The starting design is an antibody Fv directed at an ArsR/SmtB family transcription factor from Vibrio taketomensis.

Target: MNEQQLAIQADFFKALAHPARLQIIMLLAEGEKCVCEINDALTLDMSVISRHLKQLQDVKVLSSERKGKNVFYKLEMTCVLNFIECSYTKQNPNVCTCGSC

Starting design: VH: QVQLVQSGGGVVQPGRSLKLSCLASGYFFIFYSMNWVKQRPGRGLEWIGRISPFADSTHYNQDFKDRFTISRDKSKNTLYLQMNSLRPEDTAVYYCARGLLGALRDWGQGTLVTVSS VL: DIQMTQSPSTLSASVGDRVTITCKASENVWSTGSWYQQKPGKAPKLLIYGADKLYTGVPSRFSGSGSGTDFTLTISSLQPDDFATYYCGQFNGYEFTFGQGTKVEVK

Computed backbone of the complex, before any changes:
């Protein structure tokens, strides 16, 4: 992996490095959702949510599709869920998930 | 390995209340929706409701909204179903299940509730 | 509310048969269809999610297809372990709905 490829990977991790974007990822773990459904779960302005969705889409963590009058988002890079769980489990031993402690 | 271990069932008289428990392990409990599903003897699956990640917002099948309440204790990794004003038609096996990517992927073993006078 | 209607309600089949079960949603549910297998006294098990994605550990003889309102579960060559009741399901972002079930039994 050359320097240019390392920079691309660093940009990917920067896109994950925000509490709201992590919340969006975990909401989409339930299944695909429209922006309104994501907004119902977050206490943020629509413009802020849209910016976070774009940042995650730009690094291919999620995708969007128009379905009728609505745009739906879905989690494409599902392996990020395993990464987040692994990190959380190591940092919170009292919330043990058997086999991961 | 995801495990959902259920408890709290039994035989109760009509009009009484009962609280079912579902102990979760093998995954990060608060990151996923949790669901309750009812199955009467010899009948199909009937979704009761779910509790969403983090904010604990709930959504219910209309048929159960007035009498059943879903909650969870994040510190104990335990999901609850509070059932009030029980009726004979509430006699069923009750399953807890973890929601993931639009499906119910991990299921508890089921808890039998019998409502009889 | 979204309704899921399965057909047939009961299906008699022999080992080796190709089995097809259909599920029709009362409105467009896109690609959210899922399929579950249940044996007497046991919890349901997920087979298919996202209409056509095989869940981990599920034998490749199971397949799903469809989108919109029409979904199909196919068992390419029925095995003795496959005699069970099958349910379709959907998730619309708020609520789950199940079909009424299809019992696959020995002919």
């Amino acid at each position: 992996m050359n320097e240019q490829q390392l920079a691309i990977q660093a940009d990917f991790f920067k896109a994950l490095a925000h509490p709201a974007r992590l919340q969006i990822i975990m909401l989409l773990a339930e299944g695909e959702k429209c922006v309104c459904e994501i907004n119902d779960a977050l206490t943020l302005d629509m413009s802020v949510i849209s910016r976070h969705l774009k940042q995650l889409q730009d690094v291919k963590v999620l995708s969007s599709e128009r379905k009728g009058k609505n745009v739906f988002y879905k989690l494409e890079m599902t392996c990020v869920l395993n990464f987040i769980e692994c990190s959380y489990t190591k940092q919170n031993p009292n919330v043990c998930t058997c086999g991961s402690c | 390995q995801v495990q959902l271990v259920q408890s709290g069932g039994g035989v109760v008289q009509p009009g009484r209340s009962l609280k079912l428990s579902c102990l979760a392990s093998g995954y990060f409990f608060i990151f996923y929706s949790m669901n309750w599903v009812k199955q009467r003897p010899g009948r199909g699956l009937e979704w009761i409701g779910r509790i969403s990640p983090f904010a604990d917002s709930t959504h219910y099948n209309q048929d159960f909204k007035d009498r059943f309440t879903i909650s969870r204790d994040k510190s104990k990794n335990t999901l609850y179903l509070q059932m009030n004003s029980l009726r004979p038609e509430d006699t069923a096996v009750y399953y807890c299940a973890r929601g993931l990517l639009g499906a119910l992927r991990d299921w508890g073993q089921g808890t039998l509730v019998t409502v009889s006078s | 509310d979204i309704q899921m209607t399965q057909s047939p309600s009961t299906l008699s089949a022999s080992v080796g048969d190709r089995v097809t079960i259909t599920c029709k949603a009362s409105e467009n549910v896109w690609s959210t269809g899922s399929w579950y297998q249940q044996k007497p006294g046991k919890a349901p098990k997920l087979l298919i999610y996202g209409a056509d994605k095989l869940y981990t550990g599920v034998p490749s003889r199971f397949s799903g297809s469809g989108s919109g309102t029409d979904f199909t579960l196919t068992i390419s060559s029925l095995q003795p372990d496959d005699f069970a009741t099958y349910y379709c399901g959907q998730f619309n972002g708020y609520e789950f709905t199940f079909g009424q079930g299809t019992k696959v039994e020995v002919k």

Numbering is sequential along each chain, with no antibody scheme applied. Binder residues are marked heavy or light. All structures and outcomes are computed, and none has been confirmed by experiment.

Heavy CDR-H1 lies against target Met26, Ile84, Glu85 and Tyr88. Target Glu30 takes a hydrogen bond from heavy Ser33 and a salt bridge from heavy Arg50, while the CDR-H3 backbone pairs with that of target Ala29 and Glu30. Light CDR-L3 reaches target Lys33, Glu37 and Asp40. Each step is compared with the reference, the best design up to that point.

## Step 1: heavy Y27Q and G102K

Introduced into the starting design, heavy Y27Q and G102K produce a predicted loss in binding. Heavy Tyr27 only grazes target Glu85 and Thr97, whereas heavy Gly102 forms a backbone hydrogen bond with target Glu30. The variant has no reliable pose, and the two effects cannot be separated. Both mutations are dropped.

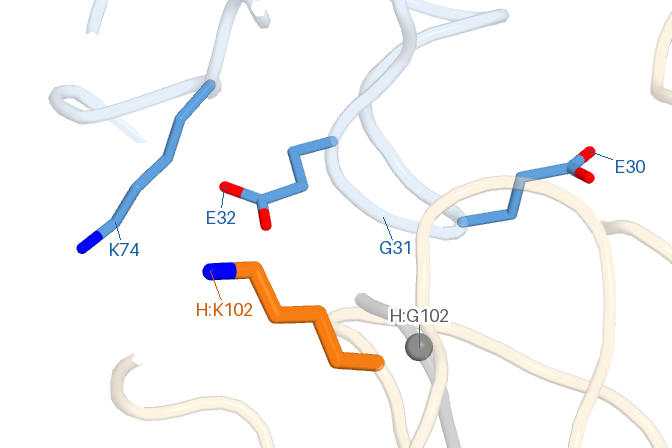
Heavy G102K near target Glu30, Gly31, Glu32 and Lys74, with the old side chain gray, the new one orange and target residues blue. Dashes in these pictures mark polar contacts in a single prediction; the text follows the consensus of the predictions, so the two can differ.

## Step 2: heavy G102N

If heavy G102N is made alone, predicted binding stays about level. Heavy Asn102 keeps the backbone bond to target Glu30 and adds a hydrogen bond to Glu32. Packing shifts elsewhere, with heavy Phe28 leaving target Glu85, which may offset the new bond. The reference is unchanged.

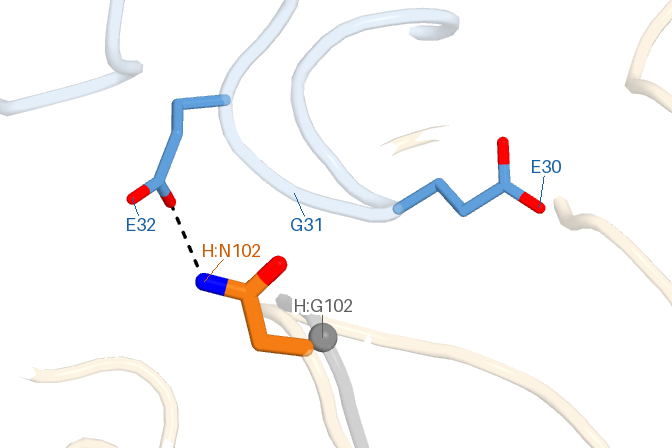
Heavy G102N with target Glu30, Gly31 and Glu32.

## Step 3: heavy G102Y

Checked in silico, heavy G102Y looks like a downgrade and is set aside. No dependable pose emerges. Since asparagine fits here, a plausible reading is that an aromatic ring is too bulky where the backbone approaches target Glu30.

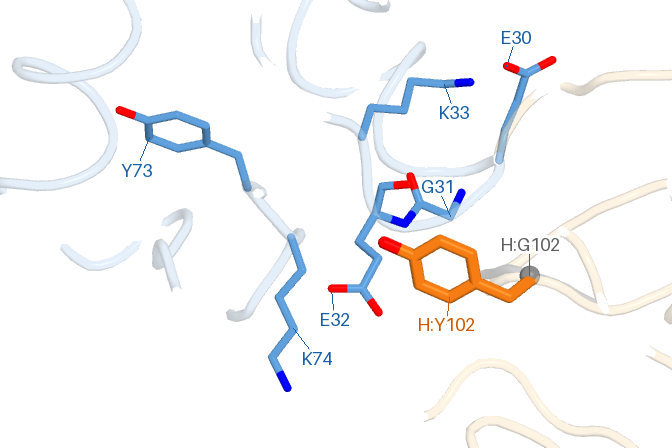
Heavy G102Y laid onto the reference pose, with target Glu30 to Lys33, Tyr73 and Lys74.

## Step 4: light G93D

Once light G93D is in the sequence, predicted affinity is lower. Light Gly93 hydrogen-bonds to target Lys33 through its backbone, and the variant cannot be placed with confidence. Aspartate might pair with that lysine, but it may also strain the loop or repel target Glu32 and Glu37. Glycine stays.

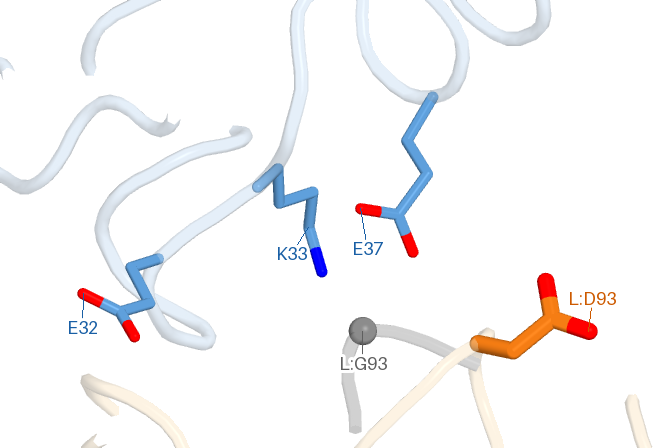
Light G93D with target Glu32, Lys33 and Glu37.

## Step 5: heavy F31Y and R50K

With heavy F31Y and R50K applied, modelled binding is roughly maintained. Heavy Tyr31 still packs against target Met26 but gives up Ile84. Heavy Lys50 preserves the salt bridge to target Glu30 and, like arginine, sits near the like charge of Lys33. These conservative mutations are not carried forward.

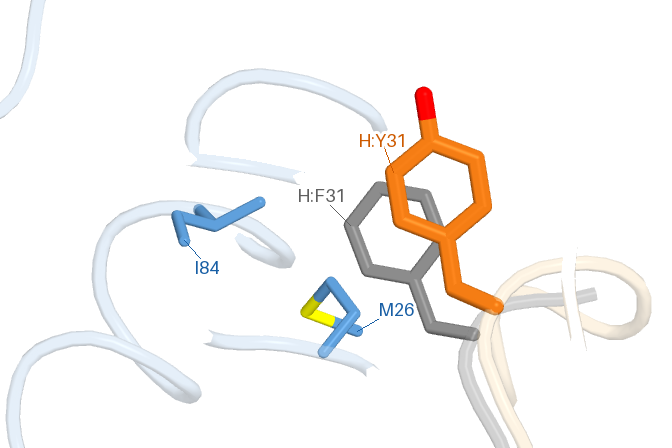
Heavy F31Y with target Met26 and Ile84.

## Step 6: heavy F28L

What heavy F28L produces is tighter predicted binding, and the variant becomes the reference. Heavy Leu28 still rests on target Glu85 and Tyr88 and trades Val95 for Thr97, though the backbone bond to Glu85 is not seen here. Heavy Gly26 and Asn77 gain hydrogen bonds to the backbone of target Thr97 and Cys96, respectively, and heavy Leu23 meets target Gly99. The smaller side chain apparently lets the target's C-terminal tail settle against the heavy chain.

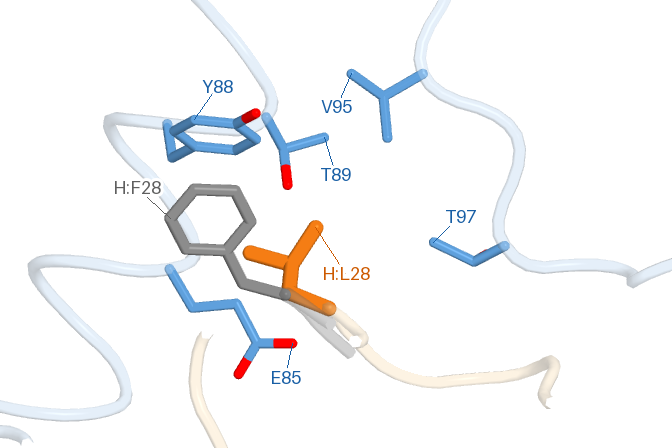
Heavy F28L with target Glu85, Tyr88, Thr89, Val95 and Thr97.

## Step 7: heavy S52D and light Y94W

Introduced into the reference, heavy S52D and light Y94W produce a large predicted loss in binding, with no credible pose. Aspartate puts a negative charge where heavy Ser52 skims target Glu30. Light Tyr94 packs on target Glu37 and hydrogen-bonds to Asp40, and tryptophan is larger and lacks its hydroxyl. Either could be responsible, and neither is kept.

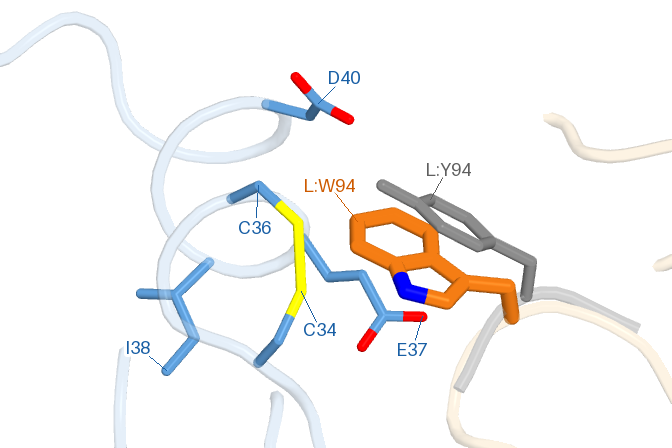
Light Y94W laid onto the reference pose, with target Cys34, Cys36, Glu37, Ile38 and Asp40.

## Step 8: heavy F31L and A55N

If heavy F31L and A55N are made together, predicted binding goes up, and both enter the reference. Heavy Phe31 spans target Met26, Ile84, Glu85 and Tyr88, whereas leucine settles on Met26 and Leu81, a hydrophobic patch suited to an aliphatic side chain. Heavy Asn55 brushes target Ala41, where alanine had no stable contact, and heavy Pro53 gains target Met26. Neither mutation can be credited alone.

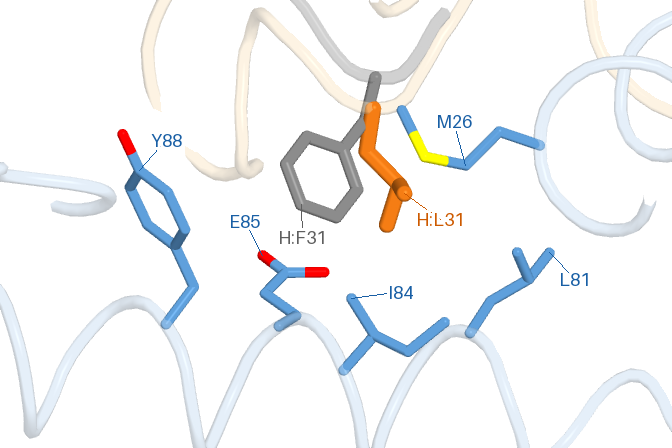
Heavy F31L with target Met26, Leu81, Ile84, Glu85 and Tyr88.

## Step 9: heavy L31P and N55D

In silico, heavy L31P with N55D looks like a severe downgrade, and no trustworthy pose results. Proline may distort CDR-H1 and withdraw packing from target Met26 and Leu81. Aspartate brings negative charge near Ala41, a neighbour of target Asp40. The cause is unresolved, and the reference stands.

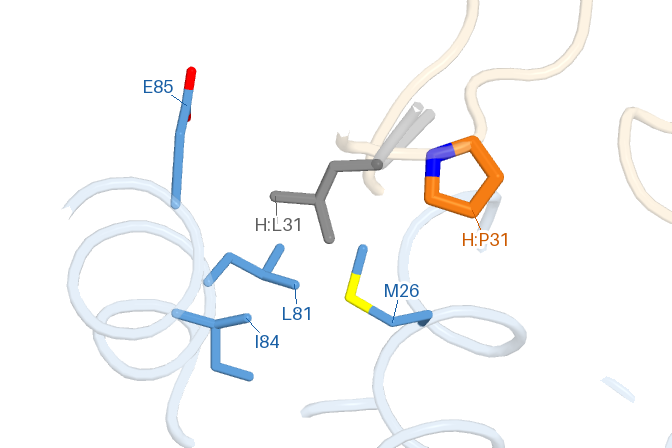
Heavy L31P with target Met26, Leu81, Ile84 and Glu85.

## Step 10: heavy G102Y

Once heavy G102Y is in the current reference, predicted affinity is much lower. As in step 3, the pose becomes unreliable, so the intervening mutations apparently make no room for a ring beside target Glu30. It is again discarded.

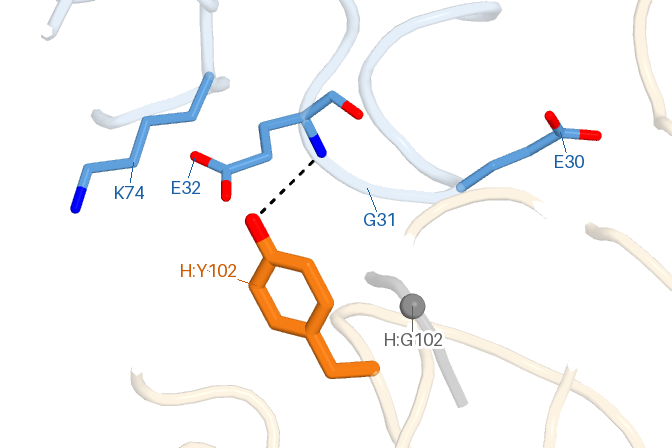
Heavy G102Y with target Glu30, Gly31, Glu32 and Lys74.

## Step 11: heavy P53I and L101M

With heavy P53I and L101M applied, modelled binding is reduced. Heavy Met101 retains the contacts with target Ala29 and Thr78 and adds Leu75. Heavy Ile53 keeps target Met26 but not Glu30, and heavy Leu31 comes away from target Met26 and Leu81. Losing that hydrophobic packing may outweigh the added contact. Both mutations are dropped.

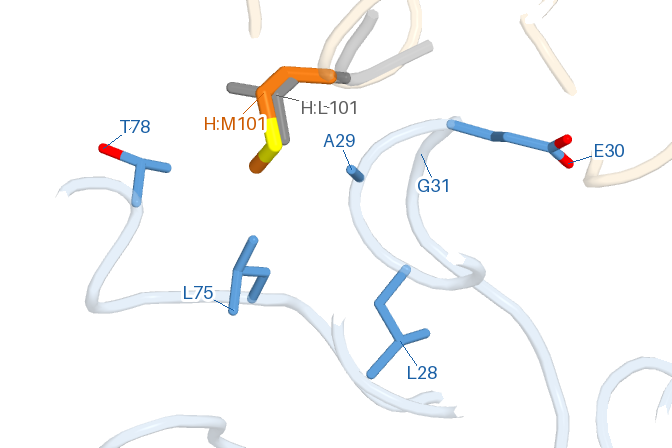
Heavy L101M with target Leu28 to Gly31, Leu75 and Thr78.

## Step 12: heavy S52Q

What heavy S52Q yields is tighter predicted binding, and it joins the reference. The serine's hydrogen bond to target Glu30 is lost, and glutamine only lightly touches Leu27, Glu30 and Ala41. The benefit seems indirect: heavy Ser33 and the heavy Leu101 backbone gain hydrogen bonds with target Glu30, and heavy Arg50 packs against it. Heavy Leu31 loses target Leu81, and heavy Pro53 loses Glu30.

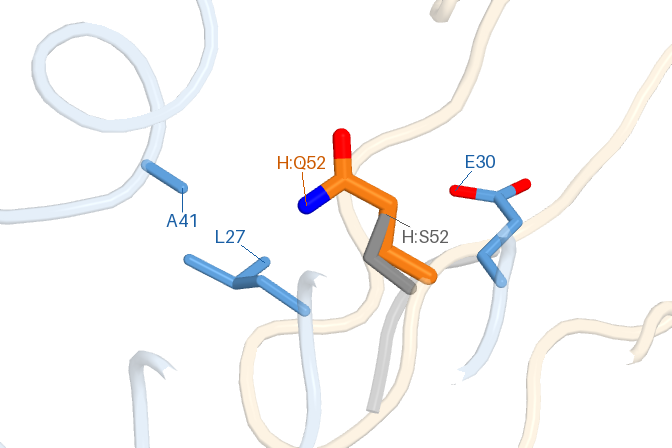
Heavy S52Q with target Leu27, Glu30 and Ala41.

## Step 13: heavy F54V and G102N

Introduced into the reference, heavy F54V and G102N produce a predicted gain in binding, and both are kept. Heavy Val54 covers target Gln23, Met26 and Leu27 as phenylalanine did, with less bulk. Heavy Asn102 again bonds to target Glu32, and heavy Leu31 regains target Leu81. G102N was neutral in step 2, but the background has changed, so the gain cannot be assigned to valine alone.

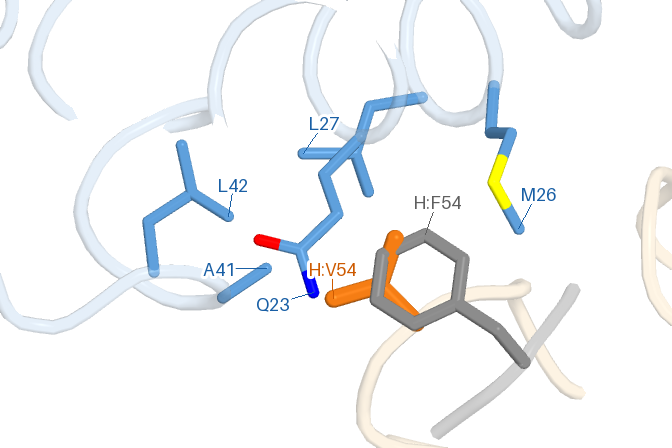
Heavy F54V with target Gln23, Met26, Leu27, Ala41 and Leu42.

## Step 14: heavy N102E

If heavy N102E is made, predicted binding goes down. Glutamate keeps the backbone bond to target Glu30, packs on Gly31 and bonds to the Glu32 backbone. It also places its charge near the Glu32 carboxylate, and repulsion is the likely cost. Asparagine stays.

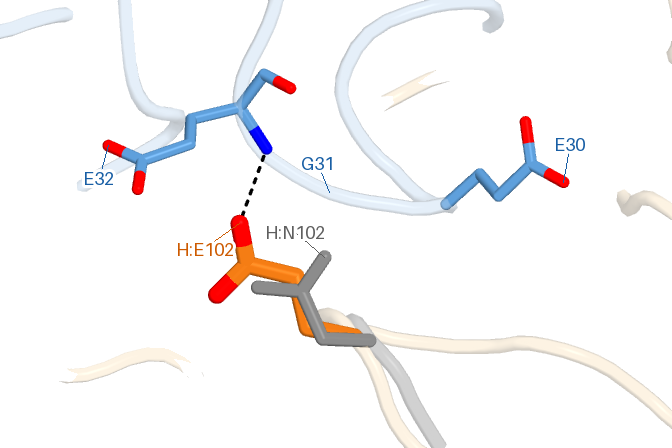
Heavy N102E with target Glu30, Gly31 and Glu32.

## Step 15: heavy I30D and G99L

Checked in silico, heavy I30D with G99L looks like a wash. Heavy Asp30 gives up isoleucine's packing on target Tyr88 and scarcely reaches Met26, while heavy Leu99 adds packing on target Glu30. Light Gly93 loses its bond to target Lys33, and light Tyr94 switches its bond from Asp40 to Glu37. Gains and losses may cancel, and the reference is retained.

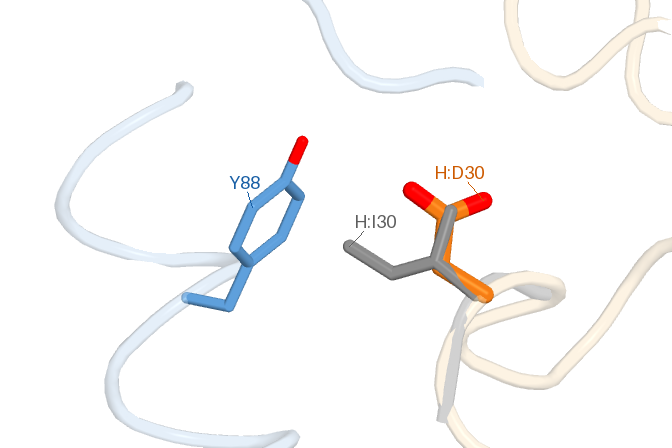
Heavy I30D with target Tyr88.

## The final design and the target's preferences

The best design is that of step 13, carrying heavy F28L, F31L, S52Q, F54V, A55N and G102N. Its predicted binding is far better than at the start, although the modelled interface is only moderately certain.

Final design: VH: QVQLVQSGGGVVQPGRSLKLSCLASGYLFILYSMNWVKQRPGRGLEWIGRIQPVNDSTHYNQDFKDRFTISRDKSKNTLYLQMNSLRPEDTAVYYCARGLLNALRDWGQGTLVTVSS VL: DIQMTQSPSTLSASVGDRVTITCKASENVWSTGSWYQQKPGKAPKLLIYGADKLYTGVPSRFSGSGSGTDFTLTISSLQPDDFATYYCGQFNGYEFTFGQGTKVEVK

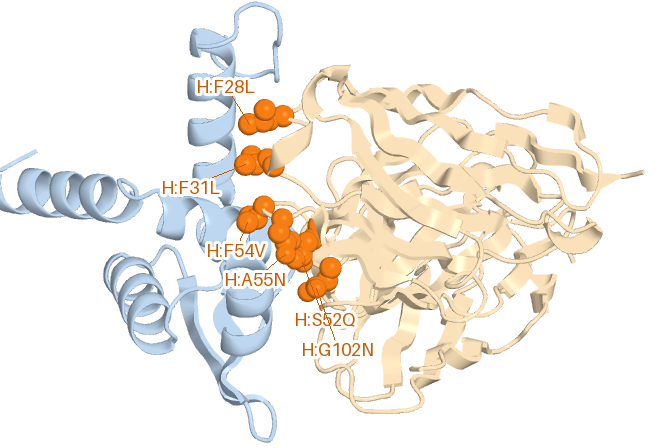
The whole final complex, with the target pale blue, the binder pale orange and side chains that differ from the start as orange spheres.

The predictions favor an interface centred on target Glu30, with a positive charge at heavy 50, a hydrogen-bonding serine at heavy 33 and backbone pairing from heavy 101 and 102. They favor neutral polar side chains nearby: glutamine at heavy 52 and, with less direct support, asparagine at heavy 55 and 102.

On the helical surface around target Met26, Leu27, Leu81 and Tyr88, they favor compact aliphatic residues over phenylalanine: leucine at heavy 28 and, on evidence from paired mutations, leucine at heavy 31 and valine at heavy 54. Heavy Tyr32, light Gly93 and light Tyr94 remain as partners for target Glu85, Lys33 and Asp40, respectively.

They disfavor an aromatic ring at heavy 102 and acidic residues at heavy 102 or light 93, near the target's glutamates. Aspartate at heavy 52 or 55, proline at heavy 31, lysine at heavy 102 and tryptophan at light 94 are also suspect, though each appears only alongside another mutation.